Researcher: What is the target, and where does the binder sit?

Modeller: The target is 3-hydroxyacyl-CoA dehydrogenase type-2. The site is a loop-lined cleft with polar groups inside and a helix bearing hydrophobic side chains along one edge.

Researcher: The target sequence is: MKGLVALVTGGASGLGLGVVQRFIKKGAKVVIADLPISKGNTIANELGESAVFTPVDITSTEDVNGAINEIRNKFKKLDVIVNAAGIAVAHKVYNFNKDMPHELTDFNKVLNVNVSGTFNVIRLSLPLMYNNTPDKDGLRGVIINTASVAAFEGQIGQVAYSASKAAIVGMTLPLARDLASIGVRVVTIAPGIFDTPMLGNLPEKVRVFLQRSVPFPKRLGTPDEYAQLAEHIVENSLLNGEVIRLDGALRMQP

The starting design, a 66-residue minibinder with three helices, is: SDEDVELAELLLESFKKIKKESAKSISGSSSIDPDDVIFMSQAVQQYLNENPDLDSSFTDEFNDLT

Here is the predicted structure of the unmutated complex.
């Protein structure tokens, strides 16, 4: 990771923060892209000169261009993008108790942030990645997207989220093919259940119940384990156009 | 049993808390991983399916929220 410059969306929390922390420990420079009200600025200050916070709504072309300009000015290149930003809702297609359909605005917001926002970061970042000097194989960089196991085993009340994460899965190979000529790889991670701050603070009986769904290891994954796979994807150039489940063999029940 | 009711209450309370934080994330005012609400919704649904003898108020409340 030494000498690499990484952009991490959703980098102020959870899986994205795990990537930020690991990549800095491995000698990377990291730009944390997250919402203005996130802890991103505090986190960047604590991590030192190798970390920079840039406030970004990934659906805003203006915000994303601002982040890219900051990367260009401070670091002159971009080697890695980790797209970990996203949102979710848990609503059935119809609430028969309240006699109300799923709000279309909520459905559209989930798709707009998760799909259009991820695509927006990618499409606007490519000029800076293209300026990188290619290595011996022509490699210029790598884009790592975050799907979910919900893209494959969607459950009751997950239609918006599952659709959005399936769209990220579907974009993986076409993006890899589009960018092959410039040596930019595209790989997607589909995580299972991870020990985030909110899940980590749950009552022990609830945590034990959540863990029983994971065949092995019988625990939640850690943000560092997500980041370990992200690091391996950066270092293993033959990984391209693929979707990797990281889930302990979890299969979500209906 | 009293233990079955206690876990149902803990699961539903946990889901409501995370659902509230997830709504703040949609508005851009909270730093919560999006999968958290997905897995908590699954956990409540799974437990209610496994325990059909629980008071119907648990299922009714969860259905209201989803």
């Amino acid at each position: 990771m030494k000498g690499l410059v990484a952009l991490v969306t959703g980098g102020a929390s959870g899986l994205g923060l795990g990537v930020v922390q690991r990549f800095i420990k491995k000698g990377a420079k990291v730009v944390i892209a997250d919402l203005p009200i996130s802890k991103g600025n505090t986190i960047a200050n604590e991590l030192g000169e190798s970390a920079v916070f840039t406030p970004v709504d990934i659906t805003s072309t203006e915000d994303v261009n601002g982040a890219i300009n900051e990367i260009r000015n401070k670091f002159k290149k971009l080697d890695v993008i980790v797209n970990a930003a996203g949102i979710a809702v848990a609503h059935k297609v119809y609430n028969f108790n309240k006699d109300m359909p799923h709000e279309l605005t909520d459905f559209n917001k989930v798709l707009n942030v998760n799909v259009s926002g991820t695509f927006n970061v990618i499409r606007l970042s490519l000029p800076l990645m293209y300026n990188n000097t290619p290595d011996k194989d022509g490699l210029r960089g790598v884009i790592i997207n975050t799907a979910s196991v919900a893209a494959f085993e969607g459950q009751i009340g997950q239609v918006a989220y599952s659709a959005s994460k399936a769209a990220i899965v579907g974009m993986t190979l076409p993006l890899a093919r589009d960018l092959a000529s410039i040596g930019v790889r595209v790989v997607t991670i589909a995580p299972g259940i991870f020990d985030t701050p909110m899940l980590g603070n749950l009552p022990e009986k609830v945590r034990v119940f959540l863990q029983r769904s994971v065949p092995f290891p019988k625990r939640l994954g850690t943000p560092d384990e997500y980041a370990q796979l992200a690091e391996h994807i950066v270092e293993n150039s033959l990984l391209n156009g693929e979707v990797i489940r990281l889930d302990g063999a979890l299969r979500m029940q209906p | 049993s009293d233990e079955d009711v206690e876990l149902a209450e803990l699961l539903l309370e946990s889901f409501k808390k995370i659902k509230k934080e997830s709504a703040k994330s949609i508005s851009g005012s909270s730093s919560i991983d999006p999968d958290d609400v997905i897995f908590m919704s699954q956990a409540v649904q799974q437990y209610l399916n496994e325990n059909p003898d629980l008071d119907s108020s648990f299922t009714d409340e969860f259905n209201d929220l989803t």

What is the evidence for each mutation's effect?

Modeller: Structures and outcomes alike are computed predictions, with no assay behind them.

Researcher: The starting design is our first running best. Does S22A/S41Q reduce binding to the target?

Modeller: No, predicted binding holds, and the running best is unchanged. In helix 1, A22 gives up serine's hydrogen bond to the backbone of target A88. In helix 2, the longer Q41 reaches target A90 and G157 and bonds to the I156 backbone. Loss and gain may cancel.

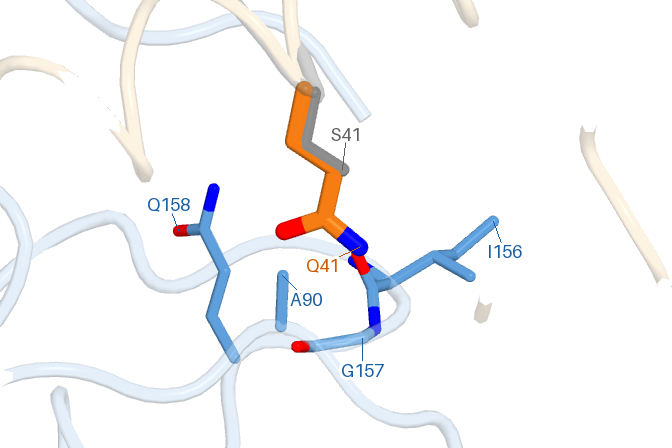
S41Q beside target A90, I156, G157 and Q158, with the old side chain gray, the new one orange and target residues blue. Here and below, any dashes link polar atoms that lie close in one sampled model; the description keeps to bonds found in a majority of the models.

Researcher: Is binding lost with D35E/Y47F?

Modeller: No, it's predicted to be preserved, though a tie isn't carried forward. In helix 2, E35 keeps the hydrogen bond to target Y161 but drops the one to S148. F47 still rests on target F209, suggesting the tyrosine hydroxyl is dispensable.

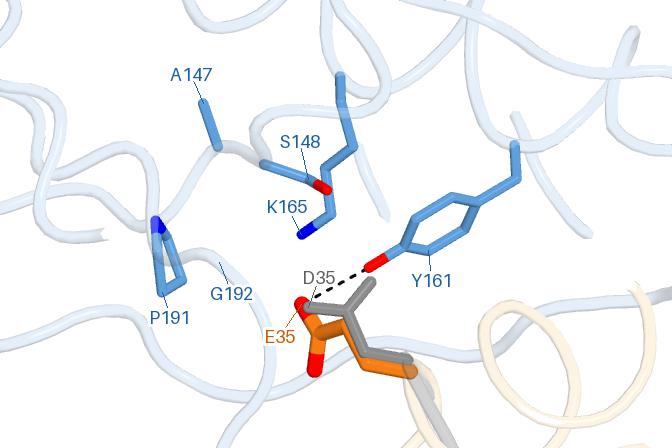
D35E among target S148, Y161 and K165.

Researcher: Does the S30L/D35L variant still hold onto the target as well as before?

Modeller: No, it's expected to hold on less well. Loop position 30 only grazes target I37 either way. L35 still touches target Y161 but cannot hydrogen-bond to it or S148, which may leave those hydroxyls buried without a partner.

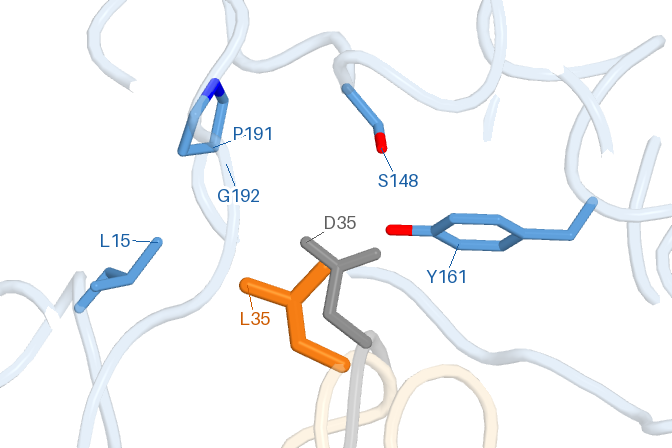
D35L near target L15, S148 and Y161.

Researcher: Does the Y47L/D64G variant hold on more tightly?

Modeller: Seemingly not; its modelled grip loosens. L47 still meets target F209, but without an aromatic ring. In helix 3, G64 loses the hydrogen bond to target N97, while its backbone bonds to N95 and now K98. Glycine may also weaken the helix, but either mutation could be responsible.

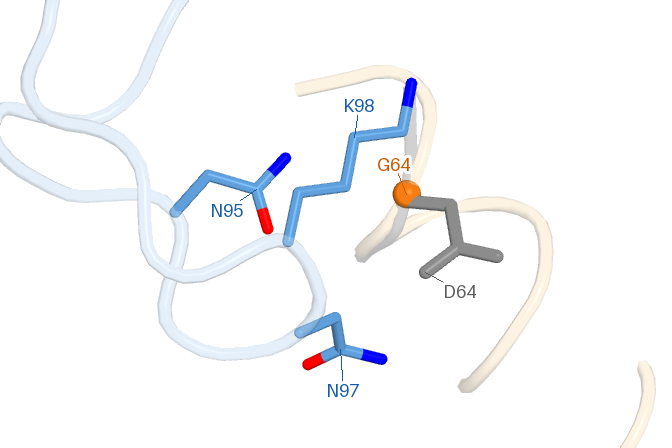
D64G beside target N95, N97 and K98.

Researcher: What happens to binding when the binder carries S31V/Q42S?

Modeller: Predicted binding stays level. Loop residue V31 settles against target L35 and S38, where serine only brushed S13. Shortening binder residue 42 trades packing against target Q155 for a hydrogen bond to it, with no evident net benefit.

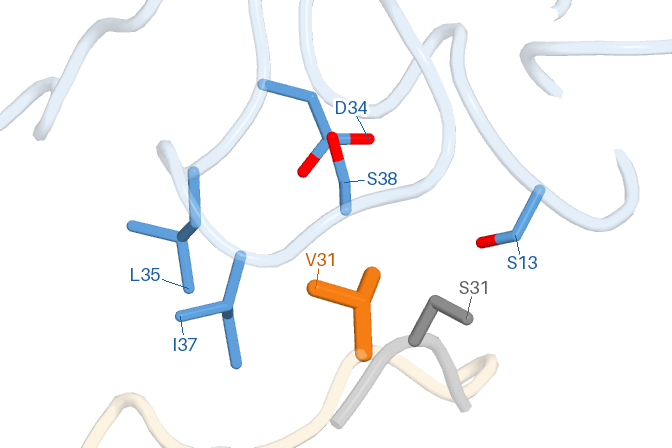
S31V near target S13, L35 and S38.

Researcher: Does D36I/I38F reduce binding?

Modeller: Yes, the prediction is that it does. In helix 2, I36 keeps contact with target L199 but loses the hydrogen bond and packing with T196. F38 stays against target Q158 and Y161 but leaves A88, as does binder S22. The missing bond or the bulky ring could explain the decline.

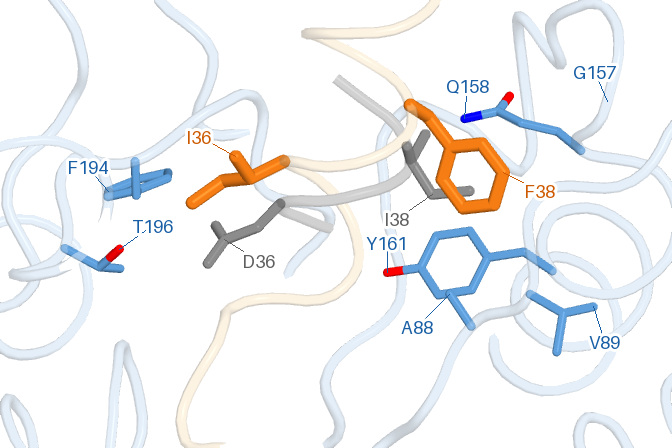
I38F and D36I with target A88, Q158, Y161 and T196.

Researcher: Is binding lost with G28L/D35L?

Modeller: Yes, computed binding declines. L28 brings the loop into fuller contact with target I37, but L35 again forfeits the bonds to target S148 and Y161. Both D35L trials fare worse, which casts suspicion on that mutation without isolating it.

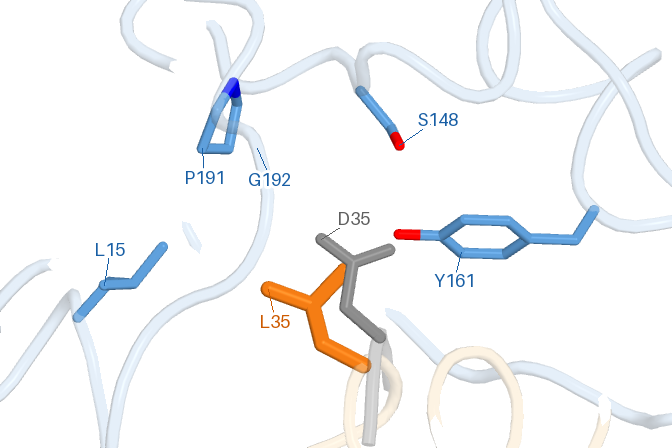
D35L with target S148, Y161, P191 and G192.

Researcher: Does the S14V/S25M variant hold on as well as the running best?

Modeller: No, its predicted hold is weaker. Where the helix 1 serines hardly reached the target, V14 meets its L202 and M25 its I87. However, binder I18 loses target L202, and binder D33 loses target G14 and L15. The added bulk may displace existing contacts.

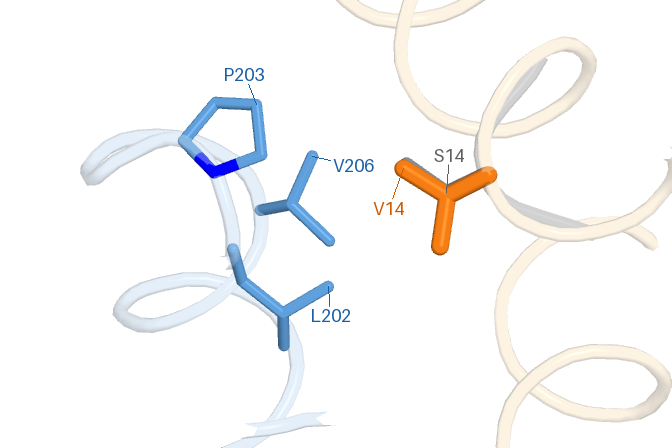
S14V beside target L202, P203 and V206.

Researcher: Does the L11Q/I32Q variant grip more tightly?

Modeller: Seemingly not; its modelled grip loosens greatly. Binder L11 lay against target V206 and F209, whereas Q11 keeps only V206. In the loop, Q32 nearly loses the contact isoleucine made with target M198. Both mutations put polar amides against greasy surfaces, a likely mismatch.

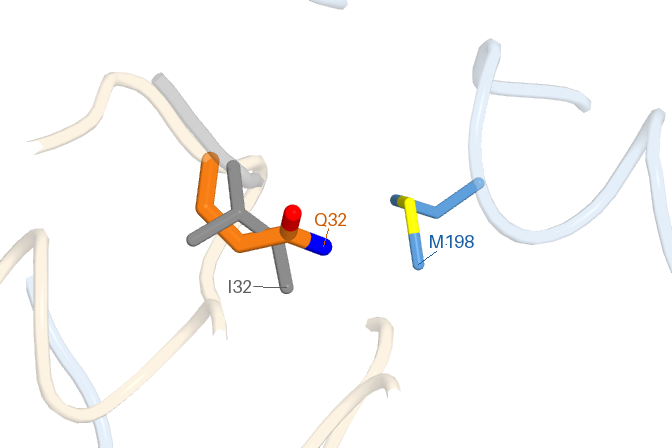
I32Q beside target M198.

Researcher: What happens when the binder carries E6K/L11E?

Modeller: Predicted binding deteriorates sharply. The variant can't be placed reliably, so its contacts are unknown. Plausibly, K6 turns a salt bridge with target K205 into repulsion, while E11 brings a charge to the target's hydrophobic V206 and F209.

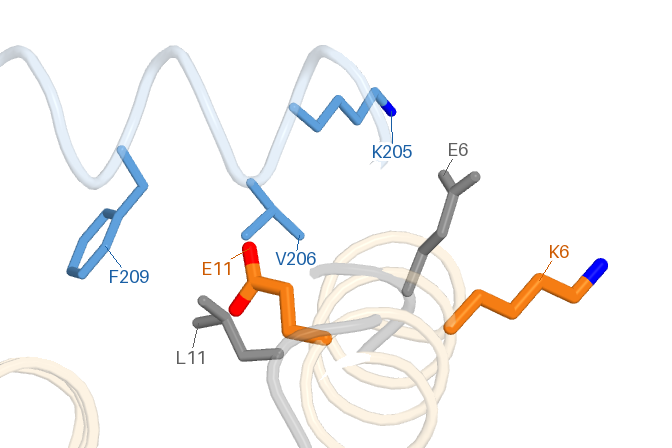
L11E and E6K laid onto the earlier design's pose, near target K205, V206 and F209.

Researcher: Does D35Q/S41L reduce binding?

Modeller: No, it increases predicted binding, and this becomes the running best. Q35 leaves target S148 and Y161 to lie against F194 and hydrogen-bond to its backbone, so unlike leucine it finds a polar partner. L41 nestles against target A90, G157 and Q158, where serine made little contact. Either mutation or both could supply the gain.

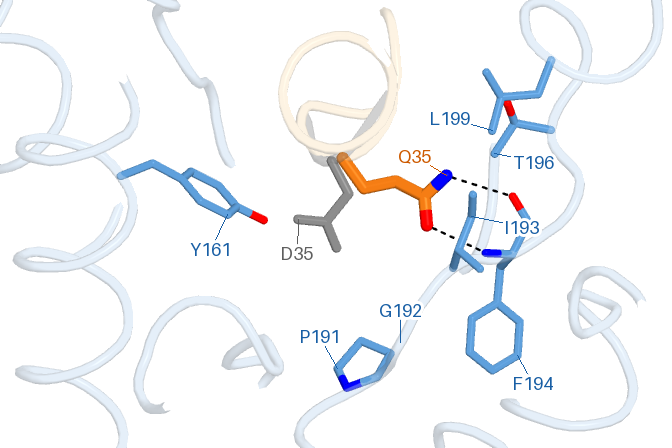
D35Q among target Y161, G192, F194 and T196.

Researcher: With those mutations in place, is binding lost with F15H/N63D?

Modeller: Yes, computed binding falls steeply. Binder F15 covered target A90, but H15 finds no stable contact, and binder L41 loses A90 too. In helix 3, D63 converts a hydrogen bond with target K92 into a salt bridge. That looks favorable, so disrupted hydrophobic packing seems the likelier cause.

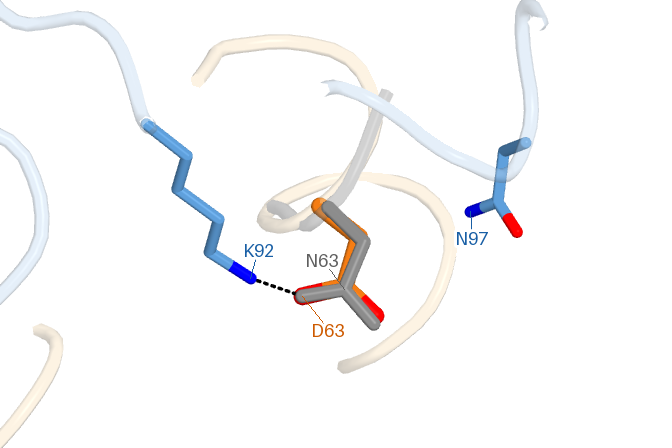
N63D beside target K92 and N97.

Researcher: Does the L10Y/I38L variant still hold on as well?

Modeller: No, it's predicted to hold on less well. Y10 keeps target P203 but shifts from K205 to L202. Binder E3 replaces E6 in the salt bridge to target K205, while binder L11 and I18 lose target F209 and L202 respectively. L38 keeps isoleucine's neighbors but loses a backbone hydrogen bond to target Q158. Either change of shape could disturb the fit.

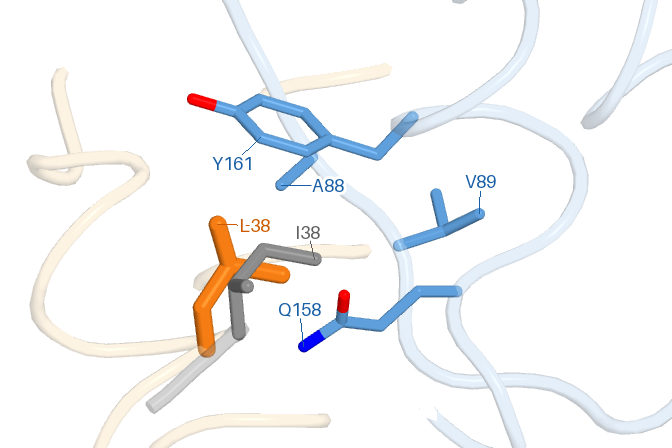
I38L among target A88, V89, Q158 and Y161.

Researcher: Does the V37L/Q45R variant hold on more tightly?

Modeller: Seemingly yes; predicted binding improves, making this the running best. In helix 2, V37 touched only target A88, while L37 extends to V89 and A90 as well. R45 stays against target I156 and adds a hydrogen bond to its backbone. Longer reach may help at either position.

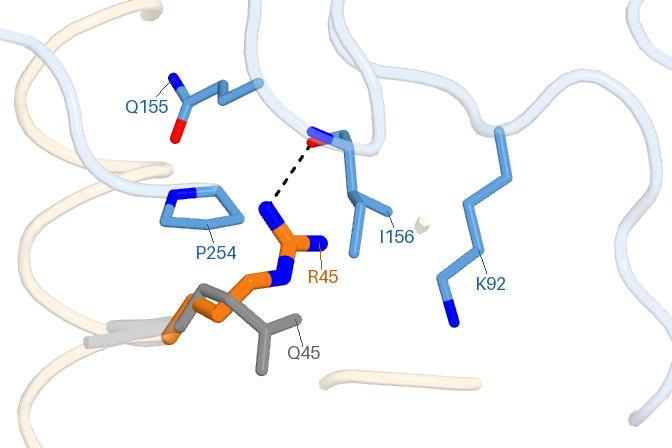
Q45R near target K92, Q155, I156 and P254.

Researcher: What happens when that design carries S31R/Y47F?

Modeller: Binding is expected to stay level, so neither is kept. Binder S31 already hydrogen-bonds to target S13 and D34 in this design. R31 instead forms a salt bridge with target D34 and bonds to the G10 backbone, perhaps an even exchange. F47 again retains target F209.

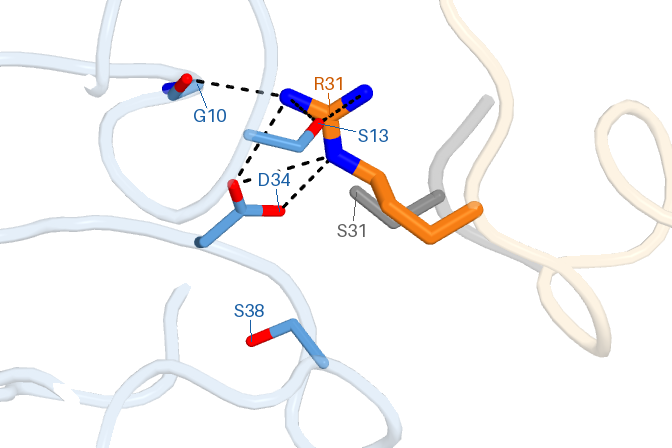
S31R with target G10, S13, D34 and S38.

Researcher: Does L10M/A43L reduce binding?

Modeller: Yes, it reduces modelled binding. M10 keeps target P203 but loses K205, and binder E3 again takes over E6's salt bridge. L43 spreads from target F209 to V206 and L210, yet binder L11 loses F209. The larger residue may crowd helix 1, though both trials that replace L10 fare worse.

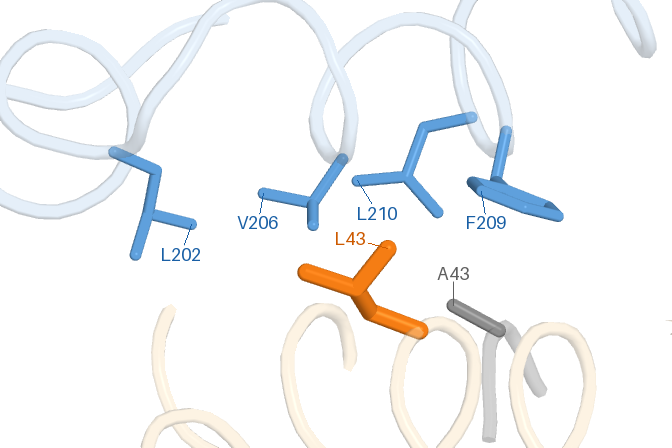
A43L near target L202, V206, F209 and L210.

Researcher: Which design is best overall?

Modeller: The one carrying D35Q/V37L/S41L/Q45R, predicted to bind far better than the start, with a confidently modelled interface. Its sequence is: SDEDVELAELLLESFKKIKKESAKSISGSSSIDPQDLIFMLQAVRQYLNENPDLDSSFTDEFNDLT

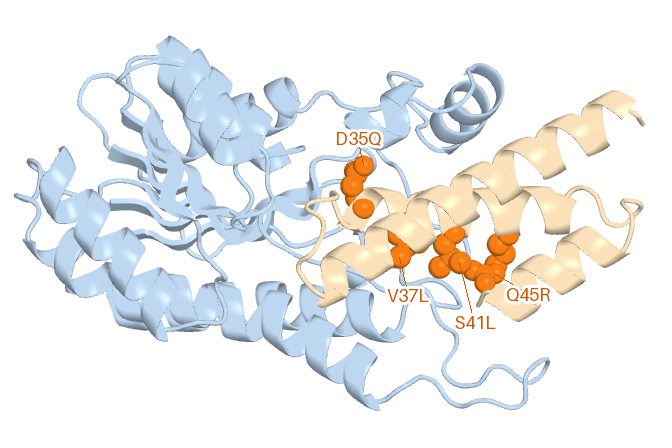
The whole final complex, with the target pale blue, the binder pale orange and the side chains that differ from the start as orange spheres.

Researcher: What does this target want from a binder?

Modeller: Mutations come in pairs here, so individual preferences are inferences. The predictions favor helix 2 filling the cleft, with hydrophobic L37, I38 and L41 along target A88 to A90 and Q155 to Y161, and binder F39 against target I193, L250 and M252. They favor hydrogen-bonding side chains at binder 35, 36 and 45, meeting the target's F194 backbone, T196 and I156 backbone respectively.

Around that core, they favor keeping binder L10 and L11 along target P203 to F209, F15 on target A90, and I32 on target M198. An aromatic residue at binder 47 appears to suit target F209, while the binder's acidic E6 and D64 pair with target K205 and N97.

They disfavor polar replacements at binder 11, 15 and 32, and hydrophobic ones at 35 and 36. Added bulk at 10, 14, 25, 38 or 43 also accompanies weaker predicted binding, so a new contact should be weighed against those it may displace.